Designing a minibinder against a Haladaptatus thioredoxin family protein

The target is a thioredoxin family protein from an unclassified Haladaptatus, with this sequence: MTVTLKDFYADWCGPCKTQDPILDELEEDWGDVSFEKVNVDEEQDIANEYQVRSLPTLIIENDDGVVERFVGVTQREDIEAALEKASA

The starting design is a minibinder of 92 residues: MVERLEELIRLYREVIRTGDDDLANRFKKEFVAWGKDLDAETENEELKDDLEALFYEVYQVLYVDNSYGSESREAYELLRSMERFLEELKAQ

Predicted complex (target, then binder):
Amino acid sequence: MTVTLKDFYADWCGPCKTQDPILDELEEDWGDVSFEKVNVDEEQDIANEYQVRSLPTLIIENDDGVVERFVGVTQREDIEAALEKASA
Amino acid sequence: MVERLEELIRLYREVIRTGDDDLANRFKKEFVAWGKDLDAETENEELKDDLEALFYEVYQVLYVDNSYGSESREAYELLRSMERFLEELKAQ
């Protein structure tokens, strides 16, 4: 099962900067998960495909599809629970 | 910075008038560049907060909703928001 966390952000998004260190720490502990950053100003088609209406938005998906969506700054514990669900 | 925003507002009026996707894309690129330059130039936190709010409104109208053109209320509301921000910027 391939697990991906997509981090939808923009350079003008203040809360996105708060989210960054949380994701950096998670990436160190979750080496089997692909962490992808998606700049919504540059990747508008991808942002539209996932219907990202607010930032930051985290989307956790696996081979079966989207497992979890978080809007706004999301704490490590909630993200980890979703990663465990996606890996199951 | 004021003059660049005035030019952006003129361009955006054409986006509303025509509904032209190419003009809208040009506006998006130039607006992002202008806003990043302003954010880097100013230390006024209230102005920075107001700028971020304007970015979110541009994102909603032009990226999420794609609601521009002469029939869009949201497009005109964004125009008014840009005009209000212009007056705030002039007062700096």

All structures and changes in binding described here are predictions, not measurements.

Trial 1 changes K to R at binder position 28, in helix 2, where the lysine hydrogen bonds to target Q44. Predicted binding is about the same, so the starting design remains the parent sequence. The arginine only grazes Q44, while binder V32 and Y63 pick up contacts with target D41. These gains and losses may cancel.

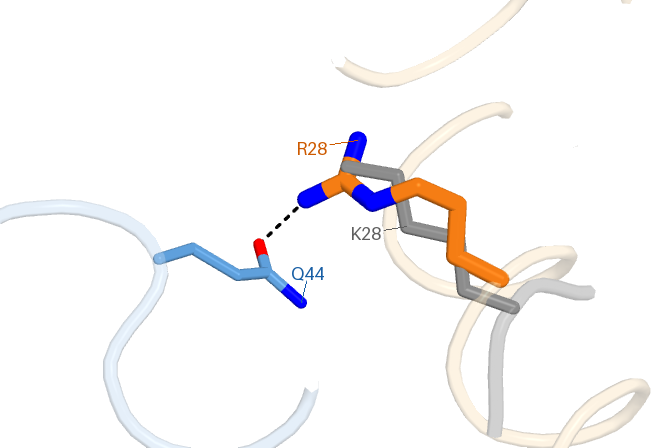
K to R at position 28 near target Q44, with the old side chain gray, the new one orange and target residues blue. These views use one predicted model apiece and draw its polar contacts as dashes; the text follows the consensus of the predictions, so the two can differ.

Trial 2 changes E to T at position 52, in helix 3, where the glutamate hydrogen bonds to the backbone of target G14. The variant is predicted to bind worse and is dropped. It has no reliable bound structure, but threonine is plausibly too short to reach that backbone.

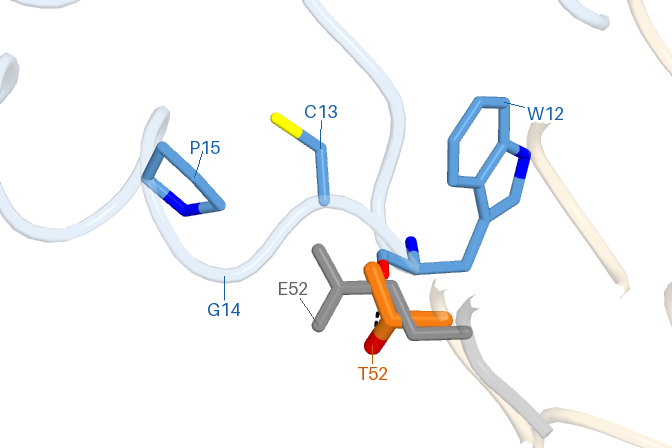
E to T at position 52, with target W12, C13, G14 and P15.

Trial 3 makes three changes in helix 3: F to L at position 55, Y to I at 56 and Y to S at 63. Binder F55 and Y56 lie against target W12, Y56 also hydrogen bonds to the backbone of target L55, and Y63 rests on target Q44. The calculation disfavors the set and cannot place the binder with confidence. Losing so much aromatic surface is a likely cause, though no one change can be blamed.

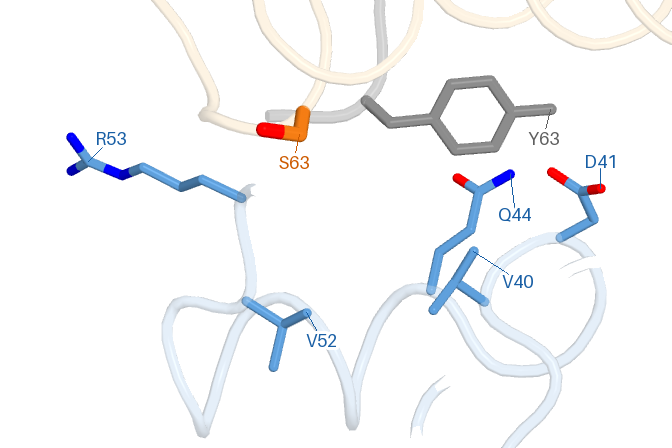
Y to S at position 63, with target V40, D41, Q44, V52 and R53.

Trial 4 changes E to Q at position 52, the binder's link to the backbone of target G14. This is expected to hurt. Glutamine keeps the hydrogen bond, but binder Y56 loses its packing against target W12. Since the two side chains have similar reach, the charge may matter: a carboxylate generally accepts a backbone hydrogen bond more strongly than an amide does.

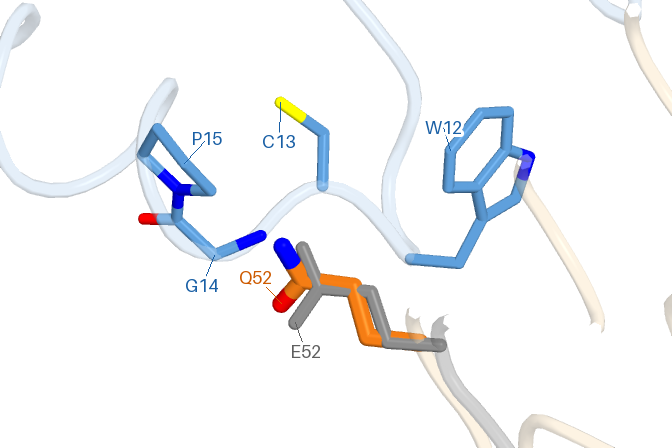
E to Q at position 52, with target W12, C13, G14 and P15.

Trial 5 changes V to Y at position 32 in helix 2, where the valine just brushes target D41. The variant is predicted to bind more weakly. Yet the tyrosine hydrogen bonds to target D11 and packs against W12 and D41. These added contacts do not explain the result.

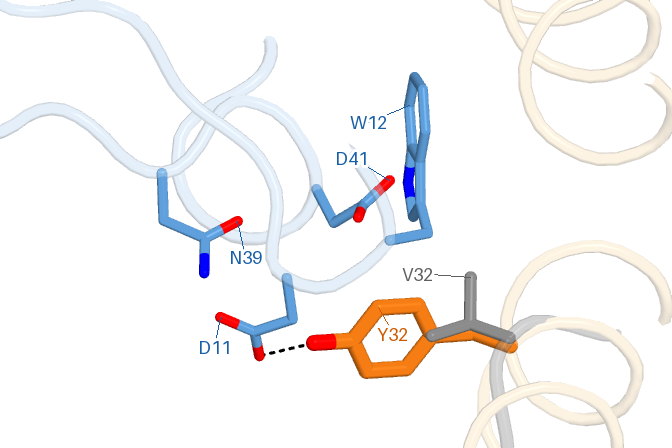
V to Y at position 32, with target D11, W12, N39 and D41.

Trial 6 changes Y to W at position 56, whose tyrosine touches target W12 and hydrogen bonds to the backbone of target L55. The variant is predicted to bind better and becomes the parent sequence. The tryptophan spreads over target W12, C13 and L55, and binder V32 and Y63 gain contacts with target D41. The tyrosine's hydrogen bond disappears, as does one from binder Q60 to the backbone of target R53. Broader coverage of this largely nonpolar patch seems to outweigh those losses.

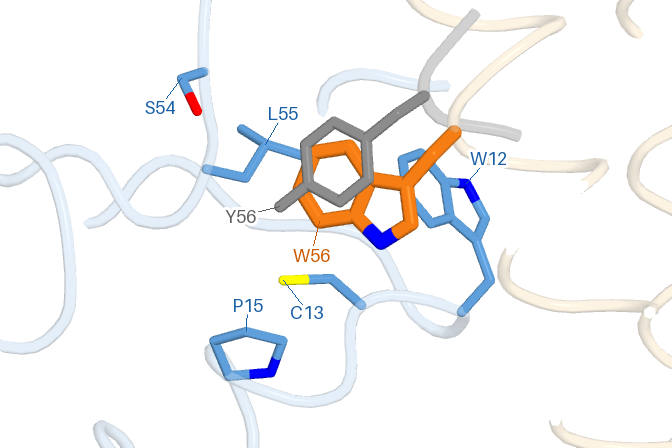
Y to W at position 56, with target W12, C13, P15, S54 and L55.

Trial 7 combines E to W at position 52, F to Y at 55 and D to F at 65. The old residues, in order, hydrogen bond to target G14, lie against W12 and form a salt bridge with R53. Predicted binding is far worse, and no dependable complex emerges. Replacing both acidic contacts with bulky rings could be responsible, and the effect of the tyrosine cannot be separated out.

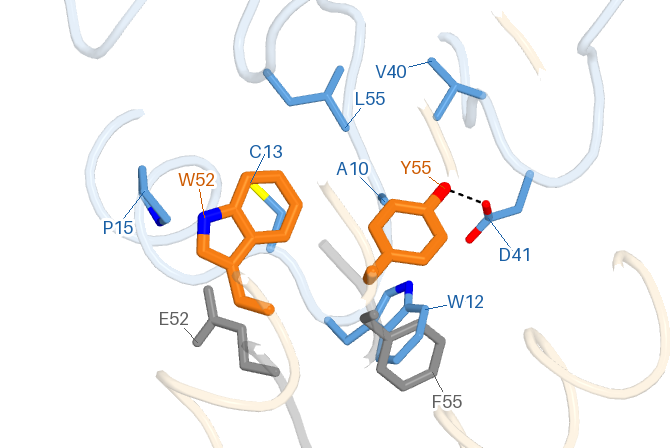
E to W at position 52 and F to Y at 55, with target residues including W12, C13 and P15.

Trial 8 changes Y to D at position 59 in helix 3. The tyrosine sits against target W12 and V40 and hydrogen bonds to the backbone of target V52. The calculation strongly disfavors the change and leaves the binder's placement uncertain. Aspartate probably cannot reach the backbone, and it would bring a charge to a nonpolar surface that the ring had covered.

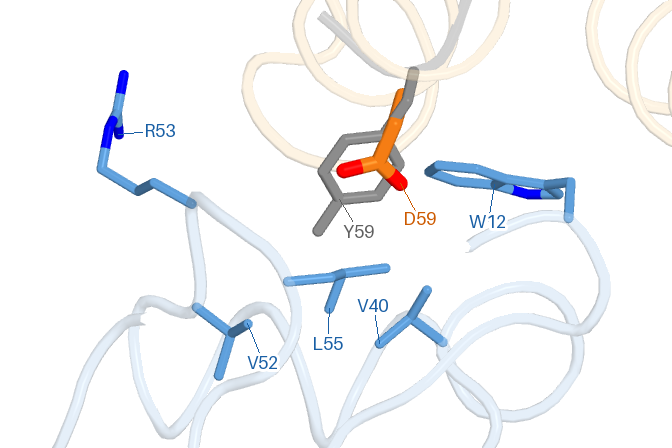
Y to D at position 59, with target W12, V40, V52, R53 and L55.

Trial 9 changes K to G at position 36 in helix 2, where the lysine leans on target D11 and forms a salt bridge with it. Predicted binding hardly moves, and the parent sequence keeps its lysine. Glycine makes no lasting contact with the target. The salt bridge thus appears to contribute little, as is common for charge pairs that compete with water.

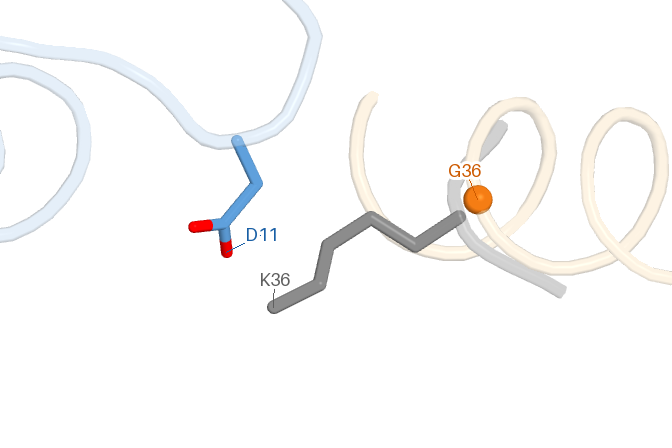
K to G at position 36, with target D11.

Trial 10 changes N to D at position 25, E to A at 52 and F to I at 55. Binder N25, in helix 2, has no regular target partner, while E52 bonds to target G14 and F55 touches target W12. The variant is predicted to bind much more weakly, with no trustworthy bound arrangement. Alanine cannot make the side-chain hydrogen bond and isoleucine lacks a flat ring, so either could contribute.

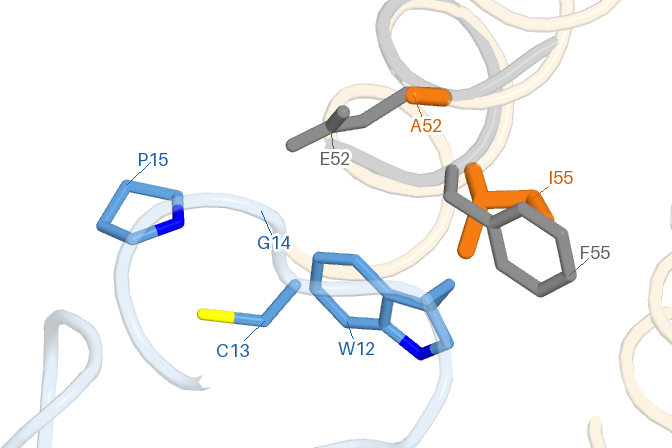
E to A at position 52 and F to I at 55, laid onto the earlier design's pose beside target W12, C13, G14 and P15.

Trial 11 changes K to F at position 28, E to R at 52 and F to P at 55, residues that contact target Q44, G14 and W12 respectively. Together they are expected to hurt greatly, and the modelled complex is too uncertain to read. Possible reasons include the reversed charge at 52 and the proline, which tends to break a helix.

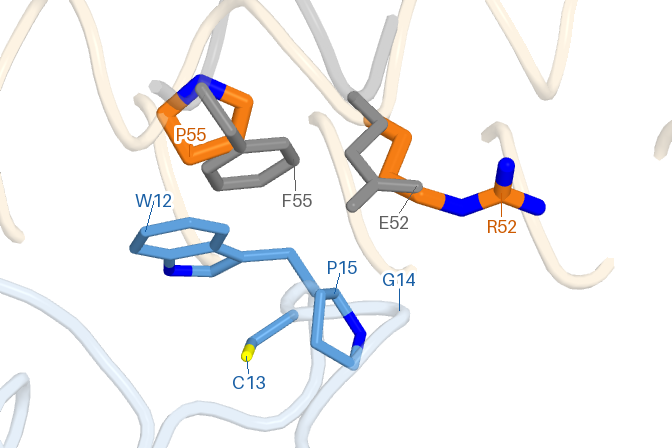
E to R at position 52 and F to P at 55, laid onto the earlier design's pose beside target W12, C13, G14 and P15.

Trial 12 changes K to D at position 36, F to Q at 55 and Y to F at 63. Binder K36 pairs with target D11, F55 touches target W12, and Y63 hydrogen bonds to target D41 while resting on Q44. The calculation heavily disfavors the combination and finds no convincing way to seat it. An acid facing D11, the missing ring at 55 and the missing hydroxyl at 63 are all candidate causes.

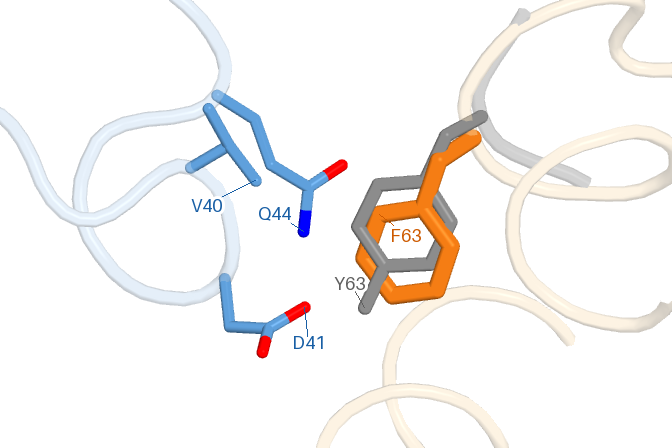
Y to F at position 63, laid onto the earlier design's pose beside target V40, D41 and Q44.

Trial 13 changes E to Q at position 52, W to Y at 56 and Y to F at 59. Binder E52 bonds to target G14, W56 covers target W12, C13 and L55, and Y59 touches target W12 and V40 and bonds to the V52 backbone. The variant is predicted to bind far worse. Q52 keeps its bond, Y56 touches target W12 and bonds to S54, and F59 packs against target W12, V40 and L55 with no hydrogen bond. Binder Q60 regains its bond to target R53, while V32 leaves target D41. Trials 4 and 6 suggest a cost for the first two changes, so the value of the hydroxyl at 59 remains unclear.

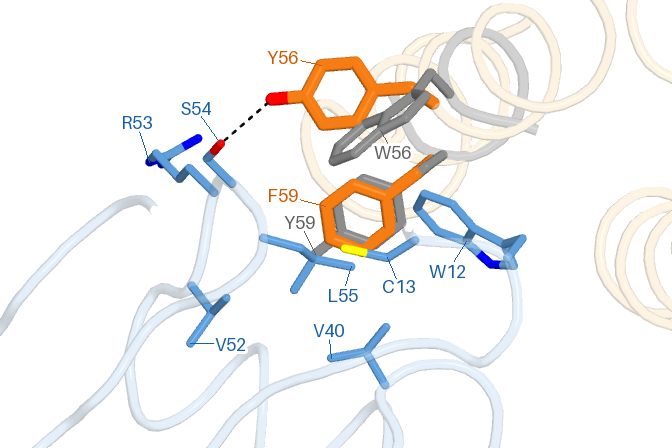
Y to F at position 59 and W to Y at 56, with target residues including W12, V40, V52, S54 and L55.

Trial 14 changes only F to I at position 55, where the ring lies against target W12. Much weaker binding is predicted, and the binder has no well-defined placement. Hydrophobicity alone seems insufficient here. Isoleucine branches close to the backbone and may fit the tryptophan poorly compared with a flat ring.

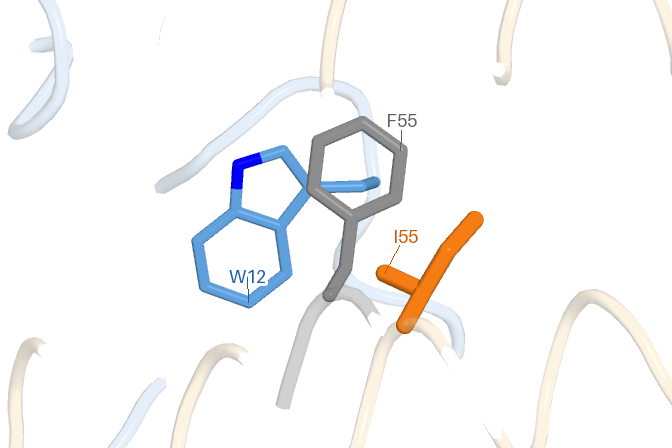
F to I at position 55, with target W12.

Trial 15 changes F to H at position 55, again replacing the ring beside target W12. The calculation favors this variant, and it becomes the parent sequence, carrying both H55 and W56. Histidine still packs against W12, while binder K36 loses its packing and salt bridge with target D11. A compact aromatic ring appears to suit this spot, although the contacts do not show why histidine outdoes phenylalanine.

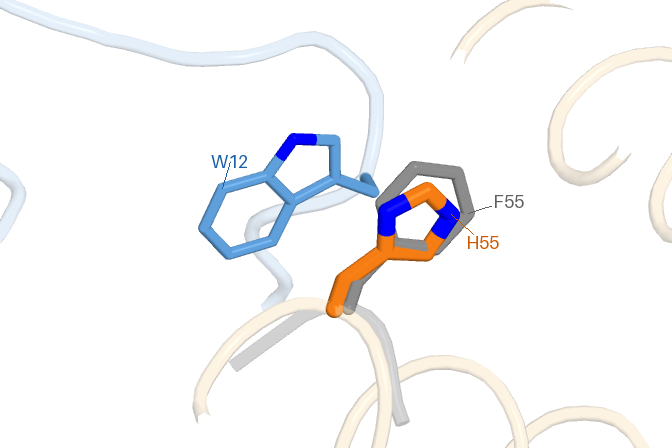
F to H at position 55, with target W12.

Trial 16 changes R to E at position 73 in helix 4, where the arginine has no persistent contact with the target. Predicted binding is essentially unchanged, and the parent sequence stays. The glutamate finds no partner either, probably because it lies too far from the interface.

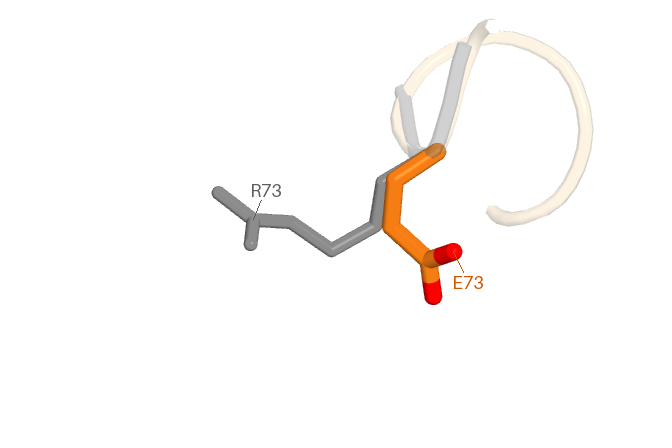
R to E at position 73, with no target residue close enough to be drawn.

Trial 17 changes V to E at position 64 in helix 3, where the valine rests against target R53. The change is expected to hurt a great deal. The glutamate nevertheless keeps that packing and adds a salt bridge to R53. Binder W56 trades target C13 for S54, and Y59 gains contact with target R53. The shift at W56 may be costly, or the new acid may compete with neighboring binder D65 for the same arginine.

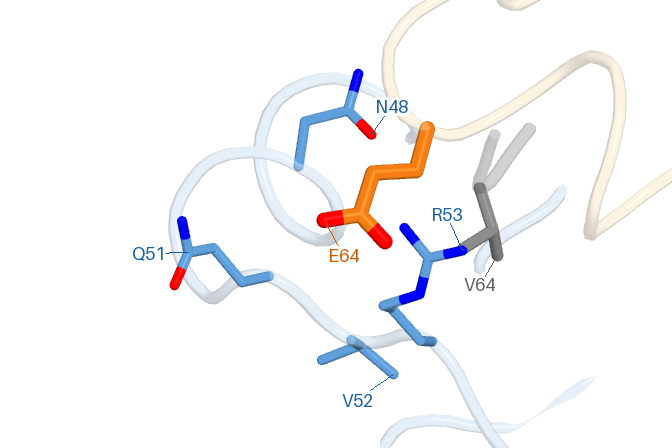
V to E at position 64, with target N48, Q51, V52 and R53.

Trial 18 changes E to Q at position 52, Y to L at 59 and V to L at 64. Binder E52 bonds to target G14, Y59 contacts target W12, V40 and V52, and V64 touches target R53. The variant is predicted to bind far more weakly and yields no credible bound model. Glutamine was already disfavored alone, and losing both ring and hydroxyl at 59 probably adds to the cost.

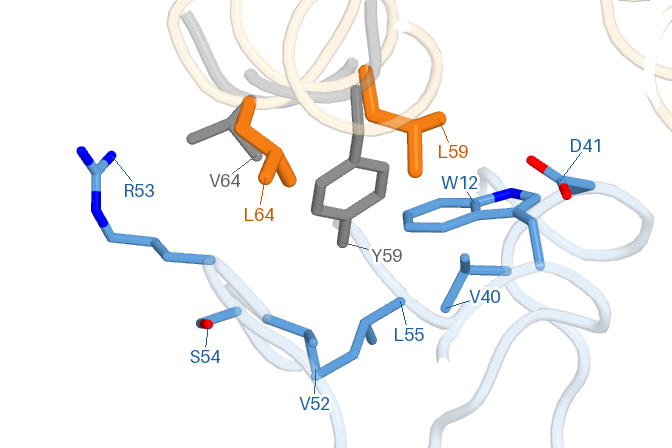
Y to L at position 59 and V to L at 64, laid onto the earlier design's pose beside target residues including W12, V40, V52 and R53.

Trial 19 changes K to R at position 28, N to K at 66 and R to E at 73. Binder K28 hydrogen bonds to target Q44, whereas N66, in a loop, and R73 have no stable target contacts. The variant is predicted to bind more tightly and becomes the parent sequence. R28 forms a salt bridge with target D41, while K66 and E73 remain without target partners. Binder Y59 moves its backbone hydrogen bond from target V52 to R53 and packs there too, and Y63 gives up a hydrogen bond to target D41 and gains one to N48. This rearrangement may explain the gain, but no single change earns the credit: R28 and E73 were each neutral in earlier trials, and K66 is never tested alone.

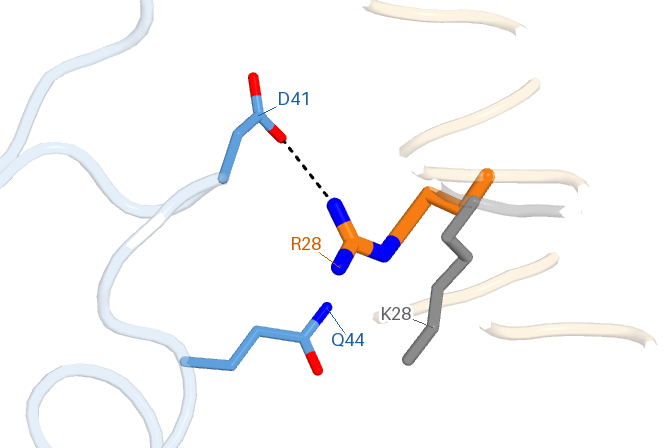
K to R at position 28, with target D41 and Q44.

The best design overall is that of trial 19, which carries R28, H55, W56, K66 and E73 and is predicted to bind far better than the start, with a confidently modelled interface. Its sequence is: MVERLEELIRLYREVIRTGDDDLANRFRKEFVAWGKDLDAETENEELKDDLEALHWEVYQVLYVDKSYGSESEEAYELLRSMERFLEELKAQ

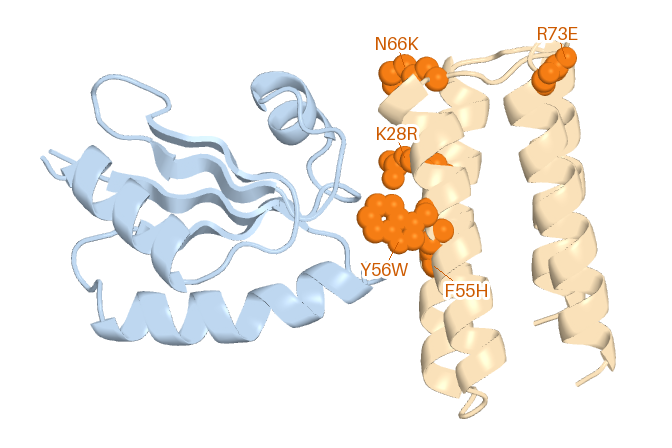
The whole final complex, with the target pale blue, the binder pale orange and side chains that differ from the start as orange spheres.

The predictions favor a binder whose helix 3 gathers aromatic rings around target W12. Position 55 does best with a compact ring, histidine over phenylalanine. Position 56 prefers tryptophan, which also reaches target C13 and L55. Position 59 suits tyrosine, which covers nonpolar surface while hydrogen bonding to the target backbone.

Around this core, the predictions favor glutamate at 52 for the backbone of target G14, and valine over glutamate at 64 beside target R53. The best design also pairs D65 with target R53, sets Y63 against target Q44 and N48, and brings R28 and V32 to target D41, though the separate benefits of D65, Y63 and R28 are not established. The salt bridge from position 36 appears dispensable.

The changes to avoid, by these predictions, are isoleucine at 55, aspartate at 59, a shorter or neutral residue at 52, tyrosine at 32 and an added acid at 64. The last two create new contacts and are still disfavored, so an extra hydrogen bond or salt bridge is not enough to improve predicted binding to this target.